The nanobody covered a mostly helical surface of L-rhamnose 1-epimerase from Pseudomonadota, where aromatic side chains lay among small, polar and charged ones. Every structure and outcome described here came from a model's prediction, and none from an experiment.

Target sequence: MQRMGMVIGIAADKIDEYRRLHAAVWPQVLARIAQSNVRNYTIFLREPENLLFGYWEYHGTDFDADMAAIAADPETQRWWSFCSPCQIPLPSRAPGEHWAMMAPVFHTD

Starting nanobody, numbered sequentially along the chain rather than by an antibody scheme: QWQLVESGGGLVQAGGSLRLSCTASGFTSTILLMAWYRQTAGNEREWVAFIAINGFSEYAKSVKGRFTISRDNAKNTVYLQMNSLKPEDTAVYYCATEDEDDGPDDFEYYWGQGTPVTVSS

Here is the predicted structure of the unmutated complex.
Amino acid sequence: MQRMGMVIGIAADKIDEYRRLHAAVWPQVLARIAQSNVRNYTIFLREPENLLFGYWEYHGTDFDADMAAIAADPETQRWWSFCSPCQIPLPSRAPGEHWAMMAPVFHTD
Amino acid sequence: QWQLVESGGGLVQAGGSLRLSCTASGFTSTILLMAWYRQTAGNEREWVAFIAINGFSEYAKSVKGRFTISRDNAKNTVYLQMNSLKPEDTAVYYCATEDEDDGPDDFEYYWGQGTPVTVSS
Repeated sequence: MQRMGMVIGIAADKIDEYRRLHAAVWPQVLARIAQSNVRNYTIFLREPENLLFGYWEYHGTDFDADMAAIAADPETQRWWSFCSPCQIPLPSRAPGEHWAMMAPVFHTD
Repeated sequence: QWQLVESGGGLVQAGGSLRLSCTASGFTSTILLMAWYRQTAGNEREWVAFIAINGFSEYAKSVKGRFTISRDNAKNTVYLQMNSLKPEDTAVYYCATEDEDDGPDDFEYYWGQGTPVTVSS
């Protein structure tokens, strides 16, 4: 199991839309996430810096295949077409990233 | 009536490049999502890439780093720049789109007619 943290900006005028979307995430999107062995997915919002922090726990054995399956799902692609206009990727993200991945620095049970 | 028209397919040598385009017309709503799929004989359509209205895009693992999807929102046109082509990229390439909707449960793509691409070794 891997604990993963990620960060992305959010447009100030899109915060209300983003909250509305995530108050009722589409059931097939949630199912696709679970099918890729992702658990405890939580997104935090920090104002006034307008940052979203994501956290999840990956329980699978082939992360690349599990992420590819999420990206290939048409319902997830449609969901992302609503969510991504709210988001502002960080300039410091690695090549190919949308959310910038963060290094873990501490964990306790 | 809506229409999706693909172009740019053809025969190319391995290692070569092609640029596909697809223009959407006749849609009455904003086109939030445009995508490319491909199909080989006897197989299901395979997702290649998608692009959202703001430029957010993702790629199938088999093409990442070699293909680039882009769009011109003023023209409702999506492009697929295909570089470093391999014989396994041989397929009929389909443009797919859907218009703006507030989240229907029966999401379904609108499909073009397809443009054939052949990559010879």

The binder's CDR2 loop laid Phe50 against the target's Gln77 and Trp80, Ala52 against Ser81, Asn54 against Ser84 and Pro85, and Phe56 against Trp80, Ser84 and His98. From CDR1, Leu32 met the target's Phe82 and Leu33 met Gln77, while framework Trp47 covered Ala71, Ala72 and Gln77. In CDR3, Glu98 formed a salt bridge with the target's Arg78, Phe107 rested on Pro74 and Arg78, and Tyr109 hydrogen-bonded to Gln77.

A script chose the changes, applying each step to the current lead, the best design up to that point.

## Step 1: CDR2 and CDR3

The predicted effect of F56N + E98N + P104D + F107Y was negative. The variant could not be placed reliably on the target. It gave up the ring against the target's Trp80 and the charge paired with Arg78, either of which may have mattered, but the changes were not separated. The starting design remained the current lead.

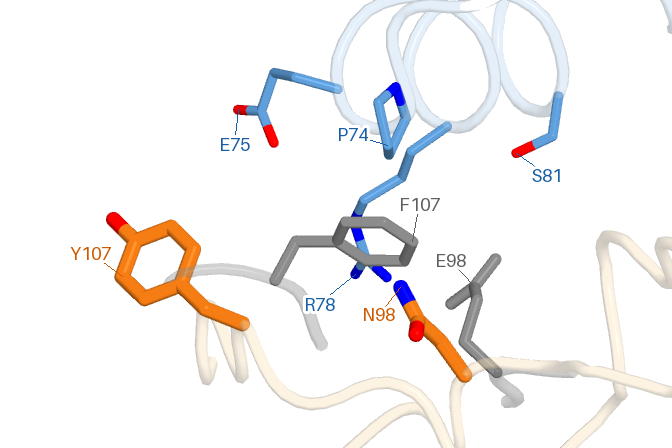
F107Y and E98N, overlaid on the earlier pose near the target's Pro74, Glu75, Arg78 and Ser81, with old side chains gray, new ones orange and target residues blue. In every panel, a dashed line is a polar contact in that particular model; the text counts only contacts that most of the models share.

## Step 2: Position 58

E58Q, in CDR2, made predicted binding stronger. Glutamine lay against the target's Ala71 as glutamate had, while the binder's Leu33 gained contact with Arg78 and its Tyr109 with Pro74. A neutral amide is generally cheaper to shield from water than a carboxylate, which may have helped beside an alanine. The change was carried forward.

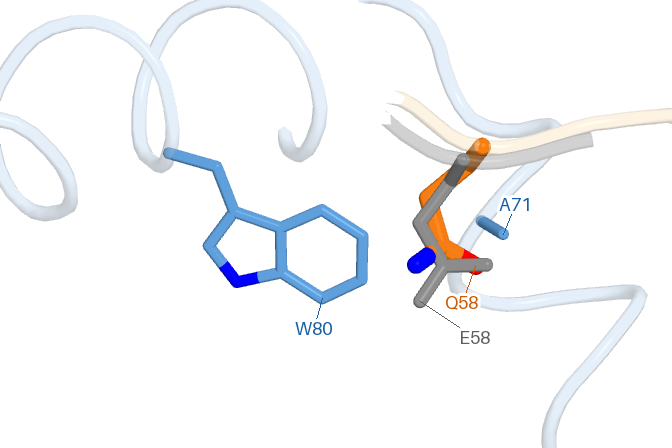
E58Q beside the target's Ala71 and Trp80.

## Step 3: Position 107

With F107A in CDR3, predicted binding was weaker. The ring had rested on the target's Pro74 and Arg78, whereas alanine only grazed Glu75 and Arg78, and the binder's Leu33 lost its Arg78 contact. The binder's Asp102 gained a salt bridge to the target's Arg20, but its Asp105 approached the like-charged Glu75. Lost packing and repulsion may have outweighed the new ion pair.

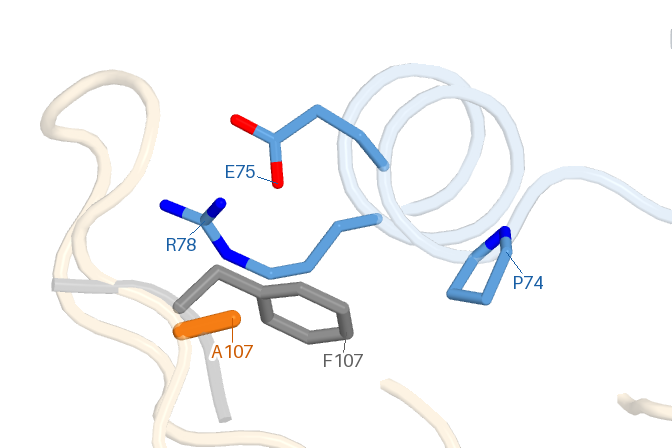
F107A with the target's Pro74, Glu75 and Arg78.

## Step 4: CDR1 and CDR3

L33N + E98D + D101R + F107Y had a negative predicted effect. All the replaced residues had contacted the target's Arg78, Asp101 through a backbone hydrogen bond, and no dependable pose emerged afterward. A new arginine near Arg78 could have been repulsive, though no single change could be blamed.

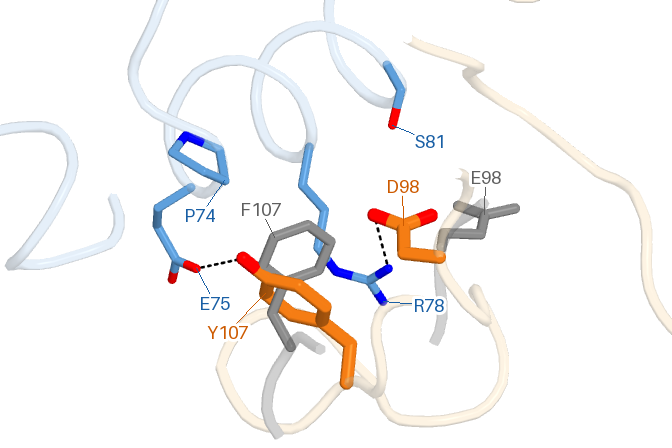
F107Y and E98D near the target's Pro74, Glu75, Arg78 and Ser81.

## Step 5: Position 50

Predicted binding was much weaker after F50Y in CDR2. Phenylalanine had nestled against the target's Gln77 and Trp80, and the tyrosine variant's placement was uncertain. Tyrosine adds only a hydroxyl, so the site may have lacked either room or a hydrogen-bond partner for it.

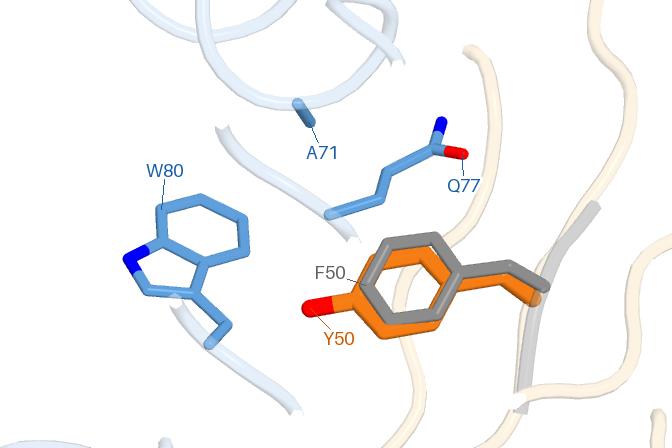
F50Y among the target's Ala71, Gln77 and Trp80.

## Step 6: Position 58

For Q58Y, the predicted effect was strongly negative. Glutamine had lain against the target's Ala71, but with tyrosine the complex was poorly defined. A broad, rigid ring perhaps could not fit where a flexible chain had.

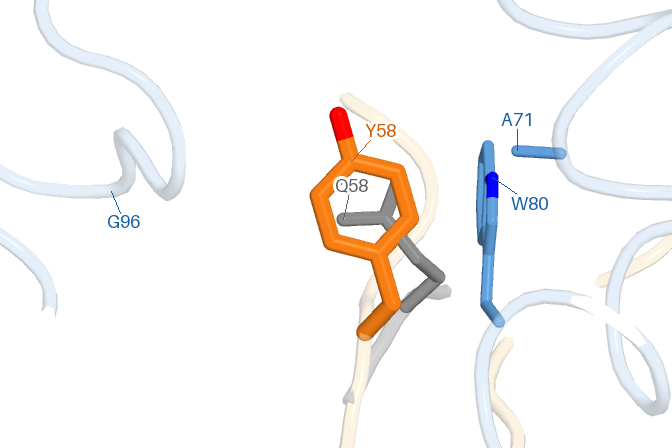
Q58Y with the target's Ala71, Trp80 and Gly96.

## Step 7: Position 104

P104L, in CDR3, left predicted binding weaker. In the current lead, proline leaned on the target's Trp26, whereas leucine found no lasting partner. Proline both restricts the backbone and sits well against aromatic rings, and a larger hydrophobic side chain apparently did not make up for its loss.

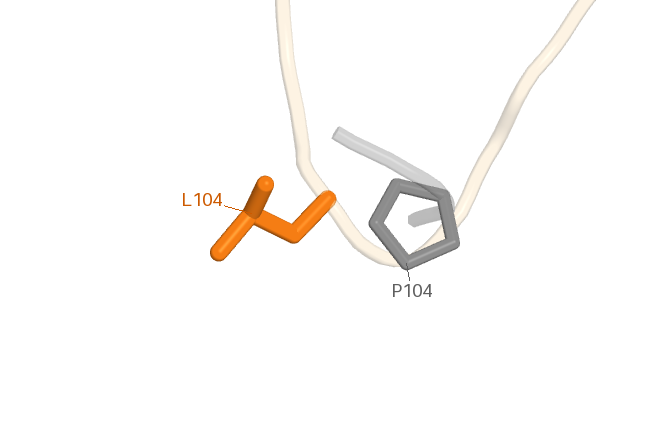
P104L, with the old binder overlaid on the new pose and no target residue near enough to draw.

## Step 8: Position 56

F56T, in CDR2, gave much weaker predicted binding. The phenyl ring had spanned the target's Trp80, Ser84 and His98, and without it no reliable arrangement was found. Short, partly polar threonine probably could not cover that surface.

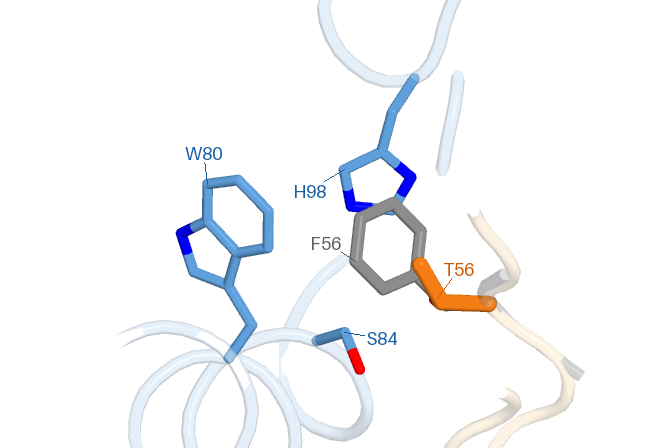
F56T overlaid on the earlier pose, beside the target's Trp80, Ser84 and His98.

## Step 9: CDR1 and CDR3

Together, L32D + L33R + P104E + Y109D had a strongly negative predicted effect. They put charges where the binder had packed against the target's Phe82, Gln77, Arg78, Trp26 and Pro74, and the pose became uncertain. Burying charge in place of nonpolar surface was a plausible cost, although each change's share was unknown.

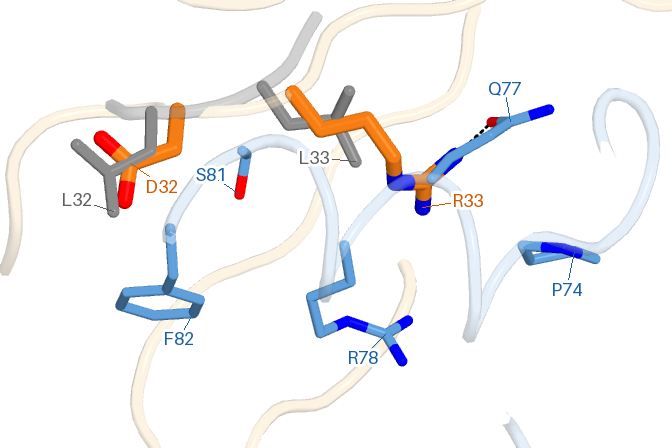
L33R and L32D near the target's Gln77, Arg78, Ser81 and Phe82.

## Step 10: Position 56

With F56V, predicted binding was far weaker. No trustworthy pose showed what became of the contacts with the target's Trp80, Ser84 and His98. Valine is shaped like threonine but is nonpolar, which suggested that hydrophobicity without the ring's reach was insufficient.

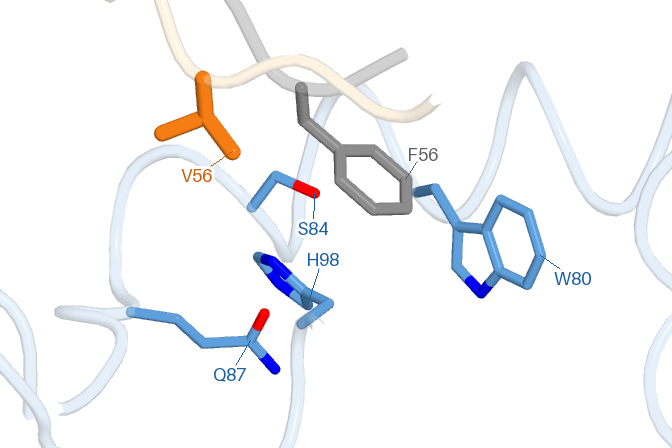
F56V with the target's Trp80, Ser84, Gln87 and His98.

## Step 11: Position 109

The predicted effect of Y109H, in CDR3, was strongly negative. Tyrosine had combined packing against the target's Pro74 with a hydrogen bond to Gln77. Histidine can also form hydrogen bonds but may have been too short to serve both roles; the variant's placement was too doubtful to tell.

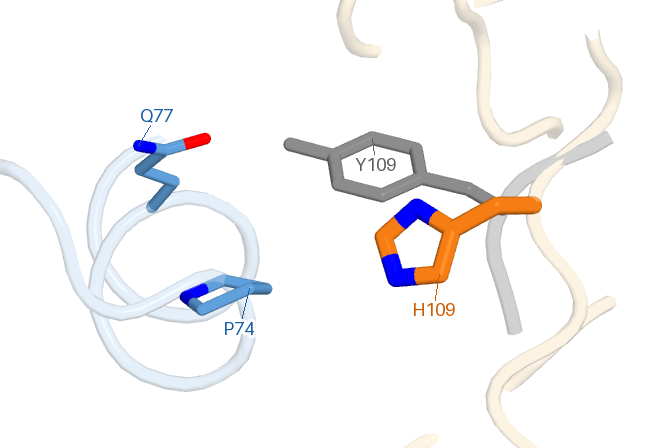
Y109H beside the target's Pro74 and Gln77.

## Step 12: Position 58

Q58G made predicted binding weaker. Glycine removed the side chain that had met the target's Ala71, and no clear binding geometry remained. Lost packing or a looser backbone could have been responsible. Taken with the glutamate and tyrosine results, this pointed to a neutral, medium-sized residue here.

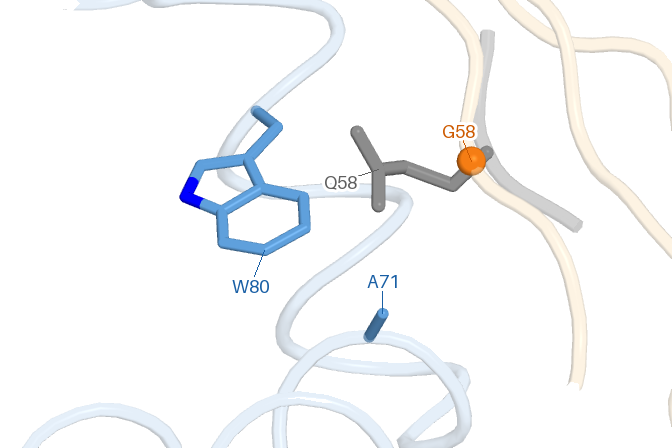
Q58G near the target's Ala71 and Trp80.

## Step 13: CDR2 and CDR3

I53L + F56M + G103D + P104S resulted in much weaker predicted binding. The variant had no dependable pose. The binder's Ile53 and Gly103 had only brushed the target, whereas Phe56 and Pro104 had packed against its Trp80 and Trp26, respectively. Earlier single changes made the latter pair likelier causes, without proving it.

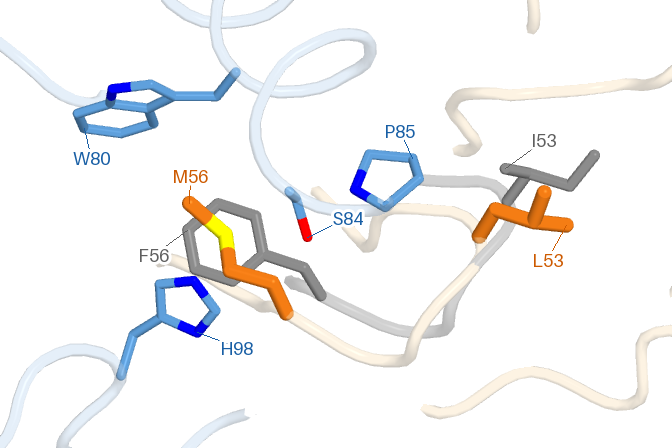
F56M and I53L with the target's Trp80, Ser84, Pro85 and His98.

## Step 14: Position 103

For G103F, in CDR3, the predicted effect was negative. Glycine had scarcely reached the target's Arg78, while phenylalanine made a backbone hydrogen bond to it, so the contacts did not explain the result. The loop may have favored glycine's conformational freedom.

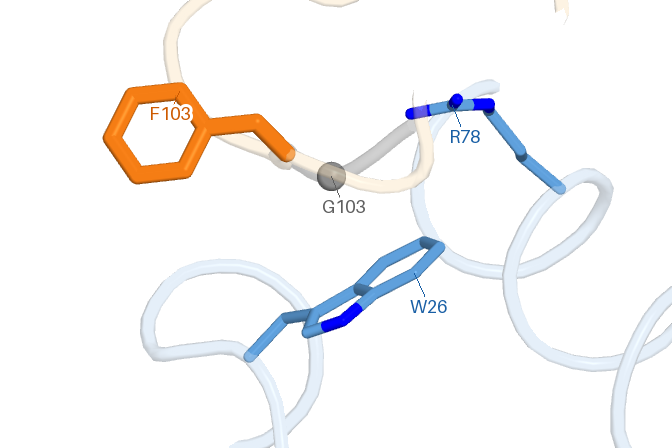
G103F near the target's Trp26 and Arg78.

## Step 15: Position 56

Predicted binding became much weaker with F56Q. Glutamine reaches farther than valine, yet this variant also could not be positioned with confidence. Its polar amide was presumably a poor substitute for a phenyl ring against the target's Trp80 and His98.

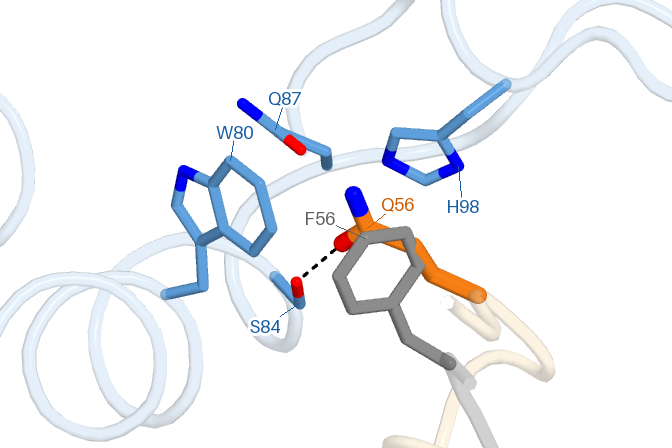
F56Q beside the target's Trp80, Ser84, Gln87 and His98.

## Step 16: Position 56

F56R had a strongly negative predicted effect. Arginine can stack on aromatic rings, but no convincing pose put it against the target's Trp80 or His98. Across the replacements tried, the simplest inference was that this patch preferred a large, uncharged aromatic face.

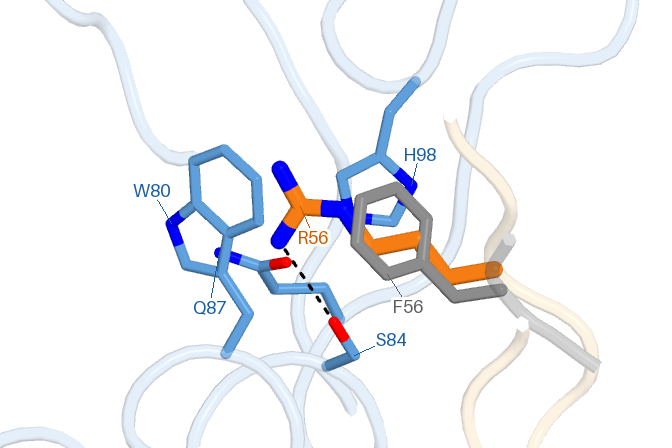
F56R with the target's Trp80, Ser84, Gln87 and His98.

## Step 17: Position 54

After N54S in CDR2, predicted binding was stronger. Serine kept a hydrogen bond to the target's Ser84 and the packing against Ser84 and Pro85, but lost asparagine's bond to the Ser84 backbone. The contacts alone did not account for the gain; the smaller residue may have fitted with less strain. N54S joined E58Q in the current lead.

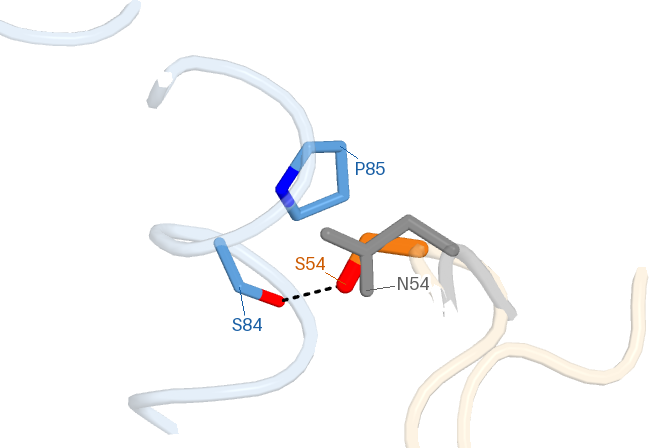
N54S beside the target's Ser84 and Pro85.

## Step 18: CDR1 and CDR3

The predicted effect of T30R + E98D + D102Y + F107K was positive, and the changes were kept. The binder's Asp102 had only grazed the target's Arg78, whereas Tyr102 packed against Leu21, Trp26 and Phe82 and hydrogen-bonded to Trp26. The binder's Asp98 preserved the salt bridge and packing with Arg78.

Position 30 made no persistent contact before or after. Lys107 gave up the packing against the target's Pro74 and Arg78, and the binder's Gln58 lost a contact with Trp80. Tyrosine's fit to a largely nonpolar patch plausibly outweighed these losses, but no variant isolated its contribution.

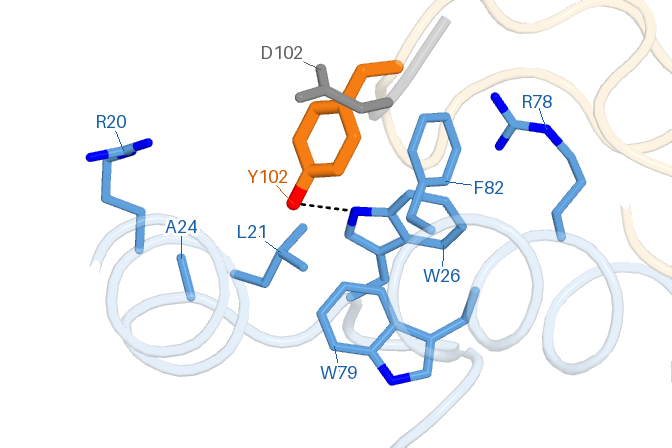
D102Y among target residues including Leu21, Trp26, Arg78 and Phe82.

## The resulting design

The best design overall came from step 18 and carried T30R + N54S + E58Q + E98D + D102Y + F107K. Its predicted binding was much stronger than that of the starting nanobody, and its interface was modelled with confidence.

Final sequence: QWQLVESGGGLVQAGGSLRLSCTASGFTSRILLMAWYRQTAGNEREWVAFIAISGFSQYAKSVKGRFTISRDNAKNTVYLQMNSLKPEDTAVYYCATDDEDYGPDDKEYYWGQGTPVTVSS

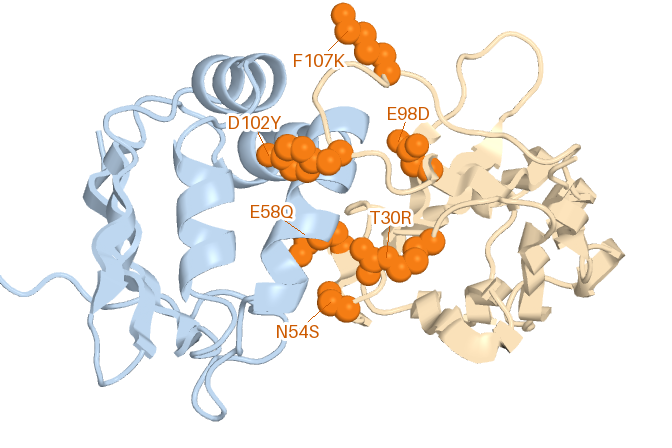
The whole final complex, with the target pale blue, the binder pale orange and side chains that differ from the start as orange spheres.

## What the target wanted

The predictions favored phenylalanine at binder positions 50 and 56, around the target's Trp80, and tyrosine at 109, against Pro74 and Gln77. Beside this aromatic core, they preferred a small hydrogen-bonding serine at 54 and a neutral glutamine at 58. The binder's Leu32, Leu33, Trp47 and Ala52 supplied further nonpolar packing, though none was tested alone.

In CDR3, the favored design had an acid at 98 facing the target's Arg78, glycine at 103 and proline at 104 against Trp26. It also extended a tyrosine from 102 toward the target's Leu21, Trp26 and Phe82, a feature supported only in combination. The ring at 107 seemed to depend on context, since alanine alone weakened predicted binding while lysine was tolerated alongside other changes.

The predictions argued against non-aromatic residues at 56, glycine or a bulky ring at 58, and several new charges across the nonpolar contacts. Even conservative aromatic swaps, tyrosine at 50 or histidine at 109, were strongly disfavored.